# Mutating a minibinder against a HYD1 signature ADP-ribosyltransferase

The target is a bacterial HYD1 signature containing ADP-ribosyltransferase family protein.

Target sequence: MAEDTDKNENPETLYHYTNAEGQKAILESQKLKPSLKEQNPQDARYGDGQYLTDIKPNTKSKPQISRALVGLPYHGARFSHYIEIDVKDLDVQEGRKHVYVVKNDEDLDLSERIVSSGENTK

Starting binder: SEKELKKLLKKVDEIAKKSKSLKEFKKNMKKFLRKNRKKIKRLLKNNELVDYFLYEIVELVKKHGIPDESKDELVDMMKEIEKEVQKIVNSQ

Every structure and binding outcome here is predicted rather than measured.

## The rim of the Tyr74 site

The first step makes E82I in binder helix 4, and predicted binding is far weaker than for the template, the best design so far and at this point the starting one. Glu82 forms a salt bridge with target Arg67 and both hydrogen-bonds to and rests against target Tyr74. Isoleucine can make neither polar interaction, which may be why the variant cannot be placed reliably.

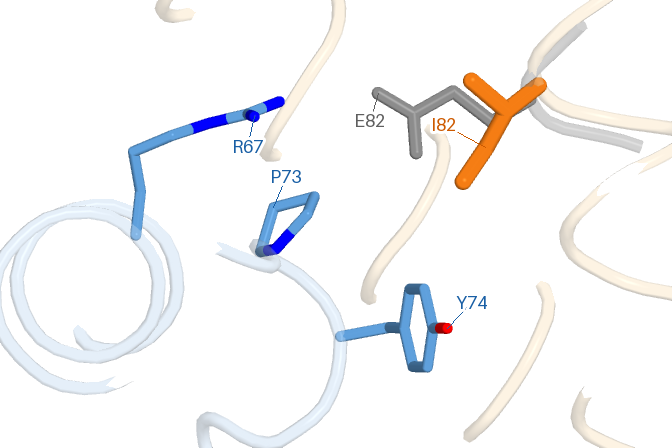
E82I beside target Arg67, Pro73 and Tyr74, with the old side chain gray, the new one orange and target residues blue. Only one of the repeated predictions is pictured each time, with dashes for its possible hydrogen bonds; the text follows the consensus of the predictions, so the two can differ.

With E59D, in helix 3, predicted affinity sinks far below the template's. Glu59 only grazes target Ala77, yet shortening it by one carbon leaves the complex uncertain. The contacts do not explain this.

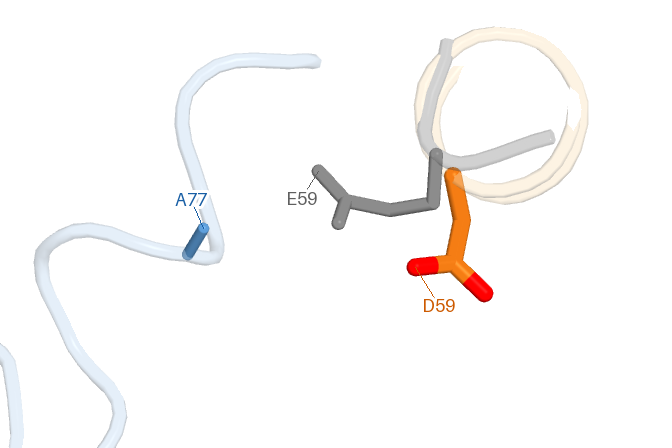
E59D near target Ala77.

The prediction for V75E, in helix 4, is a large loss. Both side chains merely brush target Leu72, Tyr74 and His75, but in the variant binder Leu54 and Glu82 lose their hold on Tyr74. A new charge this close seems to unsettle the pocket around that ring.

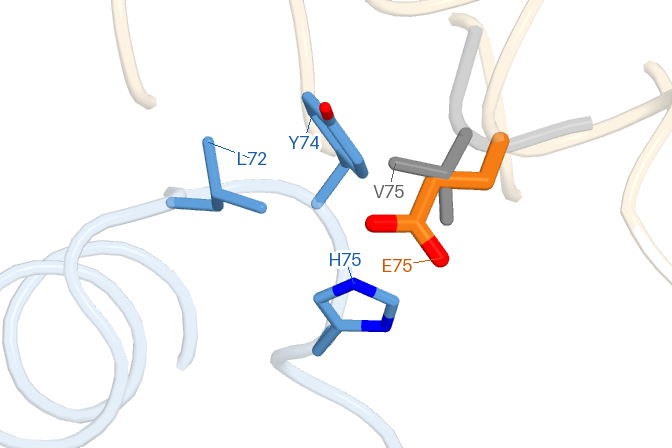
V75E beside target Leu72, Tyr74 and His75.

## The Pro63 surface and the polar contacts around it

Y55W, in helix 3, reinforces the modelled interaction. Tyr55 lies against target Lys62, Pro63 and Gly76, and tryptophan keeps all three while reaching Tyr74. Binder Val75 also settles against Tyr74, although Glu48 loses its hydrogen bond to target Gln64 and Glu82 its close packing with Tyr74. The broader ring plausibly covers more of this surface, where proline and glycine suit a flat aromatic partner. This variant becomes the template.

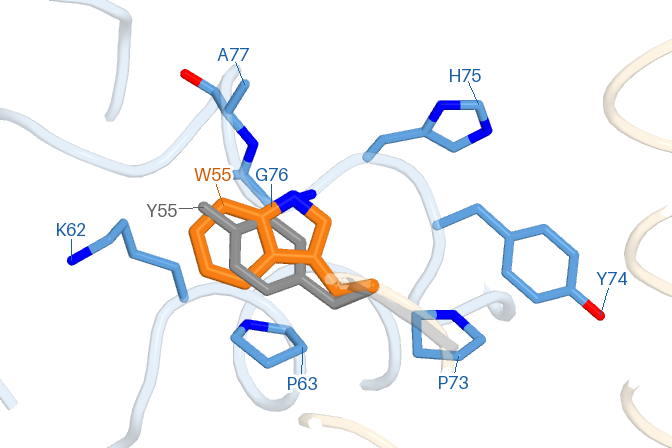
Y55W with target Lys62, Pro63, Tyr74 and Gly76.

After W55K, expected affinity is greatly diminished, and no dependable complex emerges. Lysine has no ring to lay across Pro63 and Gly76, and it would bring a positive charge near target Lys62. Either could account for the loss.

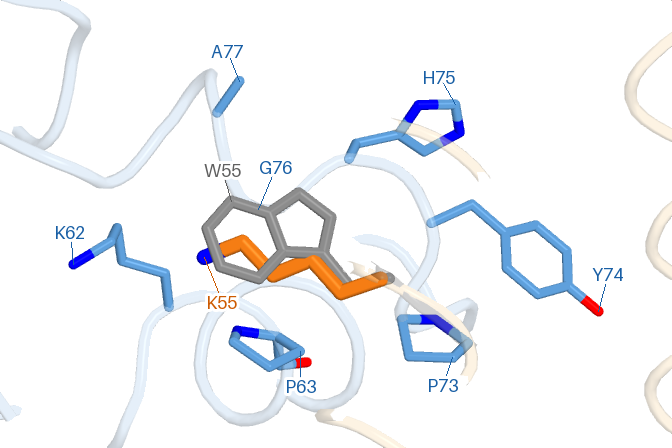
W55K laid onto the earlier design's pose, near target Lys62, Pro63, Tyr74 and Gly76.

Predicted binding strength for E82D seems level with the template's. The shorter acid gives up the salt bridge to target Arg67, but keeps the hydrogen bond to Tyr74 and sits against its ring. Binder Asp51 meanwhile gains a hydrogen bond to target Gln64 and packing with Arg67. The salt bridge from position 82 therefore looks dispensable here. The template keeps Glu82.

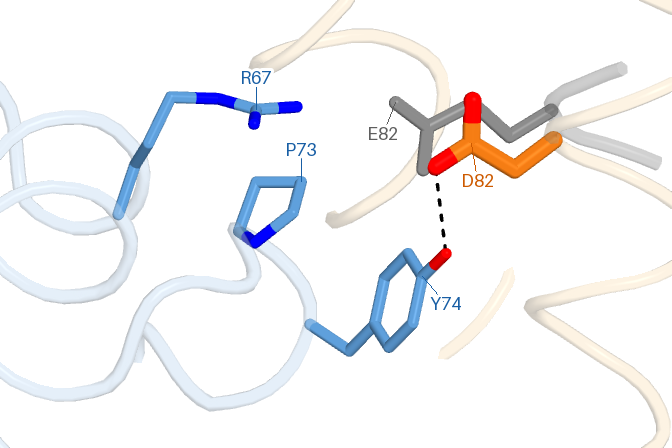
E82D beside target Arg67, Pro73 and Tyr74.

Combining E48Y and Y52F in helix 3 with M78E in helix 4 drops computed affinity far below the template's. In the template, Glu48 leans on target Gln64, Tyr52 skims Pro63, and Met78 lies against Tyr74 and makes a backbone hydrogen bond with it. The variant has no trustworthy placement. A charge replacing methionine beside Tyr74 is a reasonable suspect, but the three effects cannot be separated.

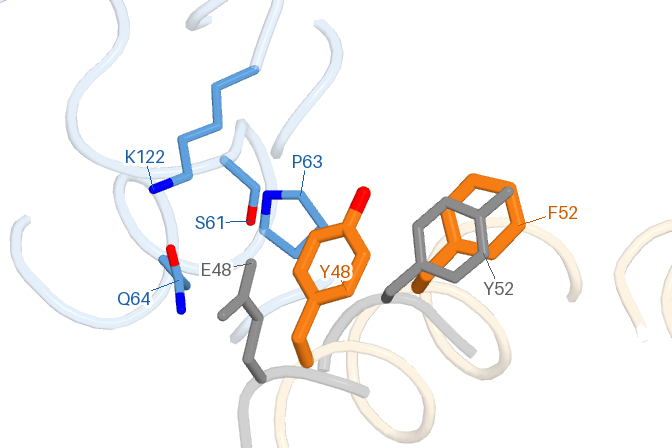
E48Y and Y52F near target Ser61, Pro63 and Gln64.

For E48K, Y52W and E59A together, the prediction is a heavy loss, with no settled binding mode. The original residues make only modest contacts, with target Gln64, Pro63 and Ala77 respectively. Removing two acids and adding a lysine may suit a patch bearing Lys62 and Arg67 poorly, though no single mutation can be blamed.

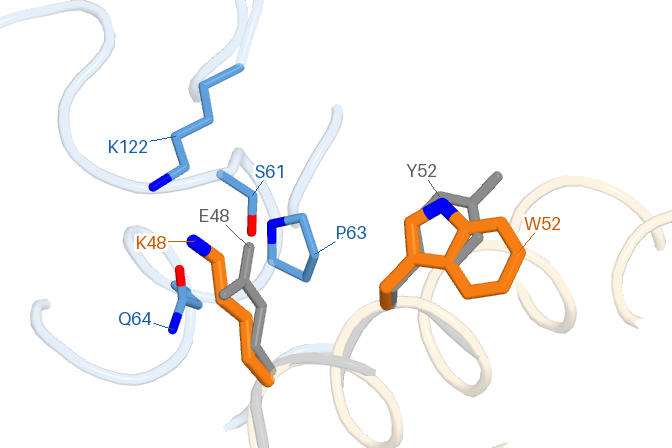
E48K and Y52W laid onto the earlier design's pose, near target Ser61, Pro63 and Gln64.

Y52E, W55F and E82D together strengthen the modelled interaction. Where Tyr52 only skimmed target Pro63, Glu52 sits against it and hydrogen-bonds to Ser61. Phe55 still covers Lys62, Pro63 and Gly76, although neither it nor binder Val75 now presses on Tyr74. Asp82 again trades the Arg67 salt bridge for a closer fit to Tyr74, and binder Glu48 regains its hydrogen bond to Gln64.

E82D alone made little difference, so the new Ser61 bond is a tempting explanation, but Y52E is never tested by itself. All three mutations carry forward into the new template.

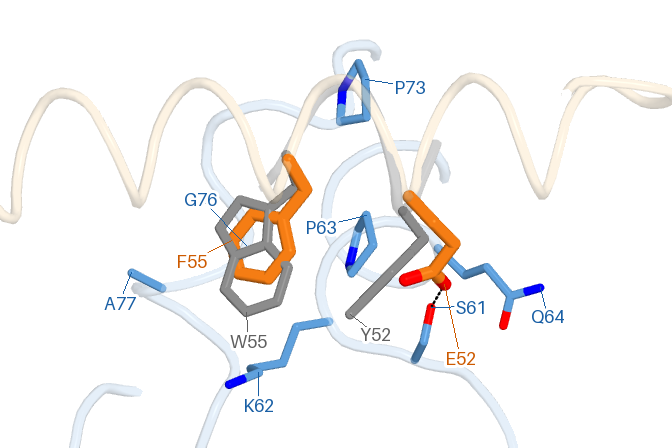
W55F and Y52E with target Ser61, Lys62, Pro63 and Gly76.

## The acids facing Gln64, Arg67 and Tyr74

With D51Y and E52H in helix 3 and V75I in helix 4, expected affinity is sharply reduced and the binder's position becomes uncertain. Asp51 forms a salt bridge with target Arg67 and nestles against it and Pro73, while Glu52 supplies the Ser61 hydrogen bond. Losing both acids probably costs more than enlarging the lightly engaged Val75, but the mutations are not tested separately.

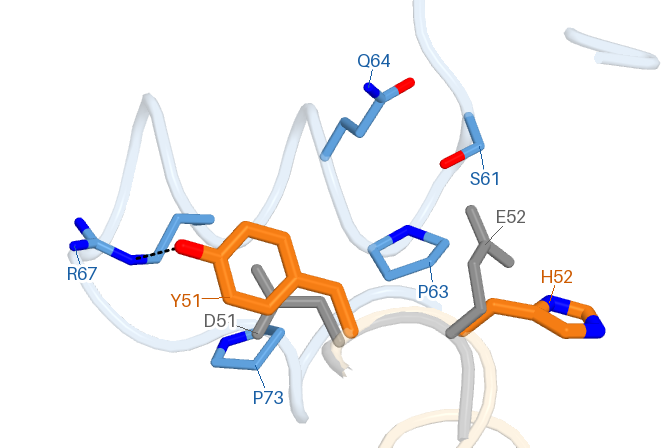
D51Y and E52H near target Ser61, Pro63, Arg67 and Pro73.

Binding for D82S is predicted to be much weaker than for the template. Asp82 hydrogen-bonds to target Tyr74 and lies against it, whereas serine makes no lasting contact, and binder Leu54 also slips off the ring. Serine is polar but apparently too short, or too weak a partner without a charge. Taken with the isoleucine and the two acids, this suggests that position 82 needs a carboxylate within reach of Tyr74.

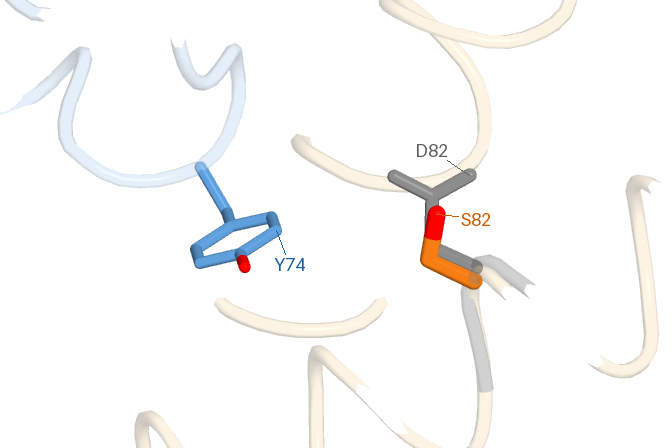
D82S beside target Tyr74.

The E48D variant's affinity probably stays level with the template's in the prediction. Aspartate keeps the hydrogen bond to target Gln64 and loses the packing against it, which seems to cost little. Glu48 stays in the template.

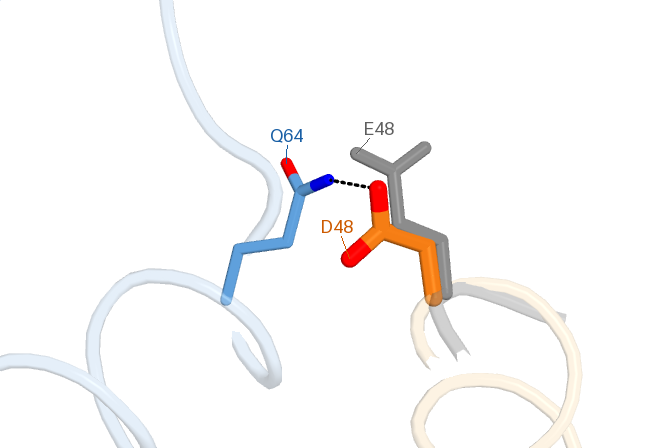
E48D beside target Gln64.

D51E is predicted to be a large loss. Glutamate keeps the salt bridge to target Arg67 and the contact with Pro73, but no longer fits snugly against Arg67. Binder Glu48 also loses its bond to Gln64, and Leu54 its contact with Pro73. Charge alone is evidently not enough, and the extra carbon may push this stretch of helix 3 out of place.

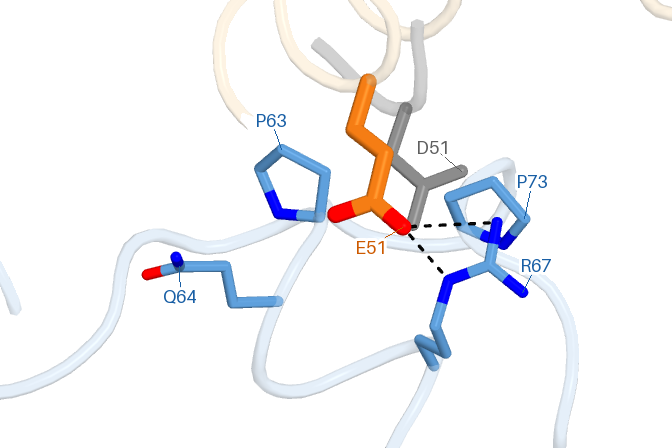
D51E among target Pro63, Gln64, Arg67 and Pro73.

## Helices 3 and 4 along the Pro73–Tyr74 loop

F55Y and V58K in helix 3, with G65K in a binder loop, badly undermine the modelled interaction. Tyr55 keeps the contacts of Phe55, and position 65 stays clear of the target. Val58 simply rests on target Tyr74, while Lys58 adds hydrogen bonds to the Tyr74 backbone and to His75. However, binder Leu54 and Asp82 both let go of Tyr74. The lysine may win its new bonds at the expense of the pocket, although it is not tested alone.

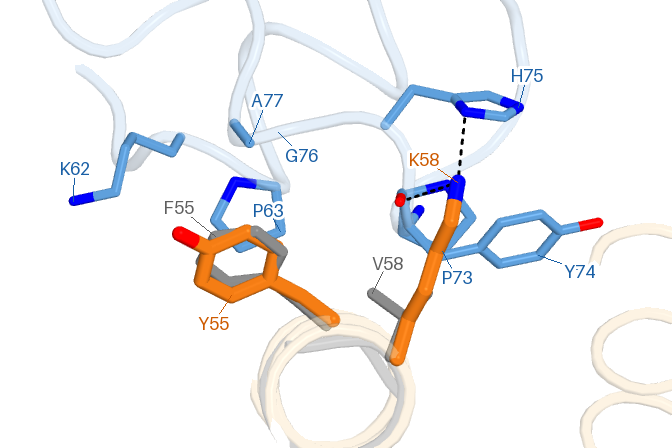
F55Y and V58K near target Lys62, Pro63, Tyr74, His75 and Gly76.

With F55K, L74E and D82F, expected affinity falls steeply and no reliable complex forms. Binder Leu74, in helix 4, has no regular contact with the target. The other two mutations remove the ring over target Pro63 and the acid bonded to Tyr74. Both echo earlier losses, but their shares here are unknown.

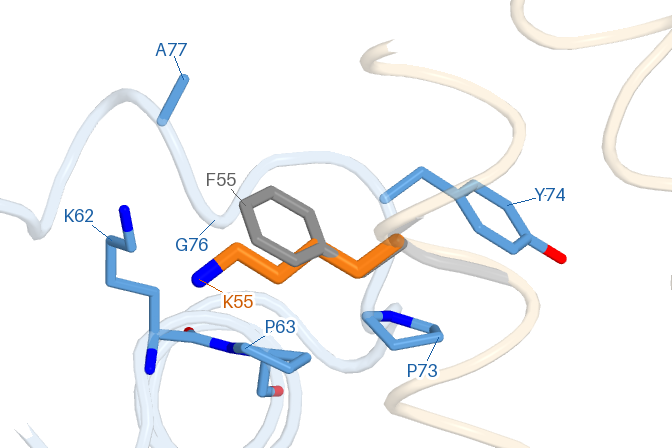
F55K laid onto the earlier design's pose, near target Lys62, Pro63, Tyr74 and Gly76.

Predicted binding strength for E48L seems about the same as the template's, so the mutation is not carried forward. Leucine stays against target Gln64 but cannot hydrogen-bond to it, the reverse of the trade made by aspartate. Either kind of contact appears sufficient.

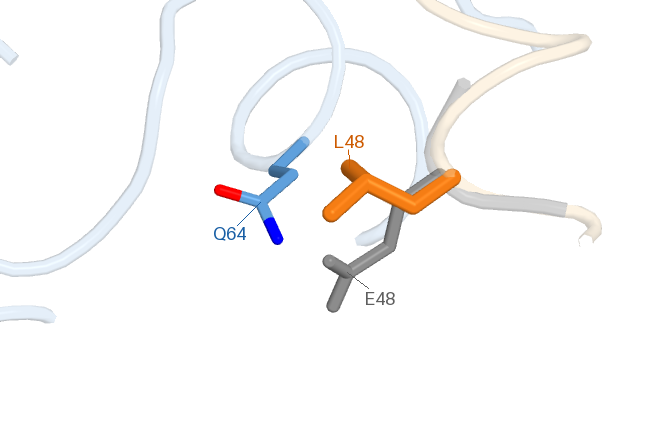
E48L beside target Gln64.

Together, F55Y, I57V and D82S send computed affinity far below the template's. Tyr55 still covers target Lys62, Pro63 and Gly76, and position 57, in helix 3, has no sustained target contact before or after. Ser82 and binder Leu54 both lose Tyr74, just as with D82S alone, so that mutation could account for the result.

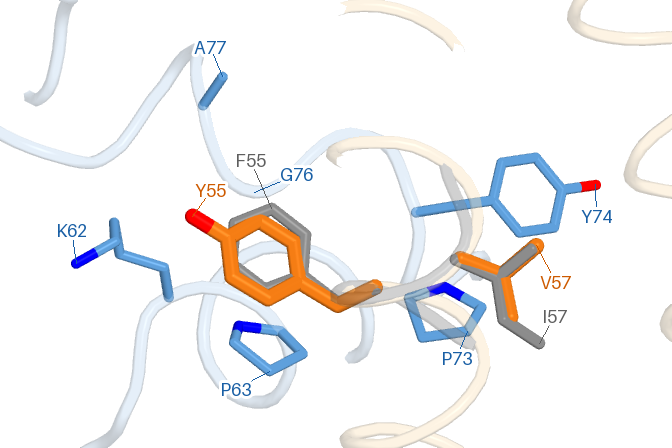
F55Y and I57V near target Lys62, Pro63, Tyr74 and Gly76.

The prediction for D51L, L54M and M78W is a severe loss, with the binder's placement unresolved. Leucine cannot replace the salt bridge from Asp51 to target Arg67. Leu54 lies against Pro73 and Tyr74, and Met78 against Tyr74, so reshaping both may also crowd that ring. The individual effects remain unknown.

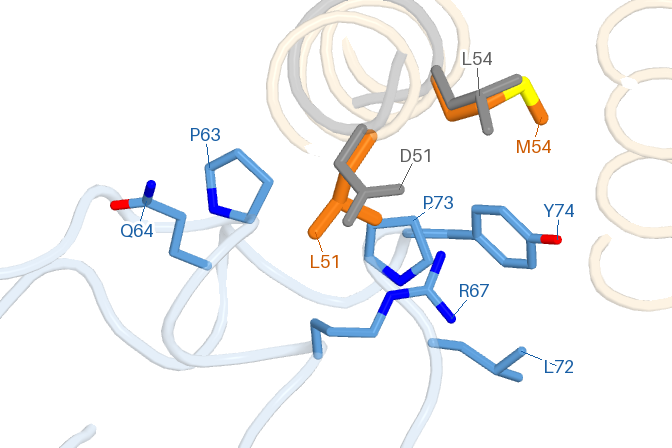
D51L and L54M laid onto the earlier design's pose, near target Arg67, Pro73 and Tyr74.

## The interface as a whole

The best design carries Y52E, Y55F and E82D relative to the start, with position 55 having passed through tryptophan. It is predicted to bind better than the starting design, and its interface is modelled with confidence.

Final binder: SEKELKKLLKKVDEIAKKSKSLKEFKKNMKKFLRKNRKKIKRLLKNNELVDEFLFEIVELVKKHGIPDESKDELVDMMKEIDKEVQKIVNSQ

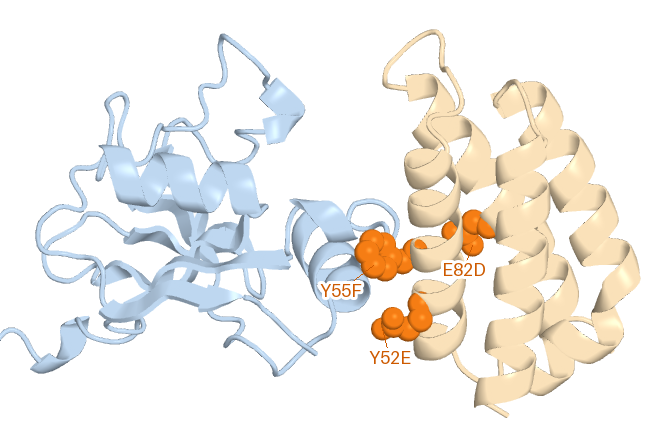
The whole final complex, with the target pale blue, the binder pale orange and side chains that differ from the start shown as orange spheres.

The predictions favor a binder that encloses target Tyr74 with nonpolar side chains, here Leu54, Val58 and Met78, and hydrogen-bonds to it through an acid at position 82, either aspartate or glutamate. Binder Lys79 borders this site against target Leu72. Along helix 3, they favor an aromatic ring at 55 over target Lys62, Pro63 and Gly76, and aspartate specifically at 51, paired with Arg67. Glutamate at 52, reaching target Ser61, belongs to the best combination, though its own contribution is unproven. Position 48, facing Gln64, is more forgiving and accepts glutamate, aspartate or leucine.

The predictions disfavor lysine at 55, a longer acid at 51, serine or isoleucine at 82, glutamate at 75 and, for unclear reasons, aspartate at 59. New charges at 58 and 78 are also suspect, though seen only in combinations. Extra hydrogen bonds do not appear to make up for loosening the binder's hold on Tyr74.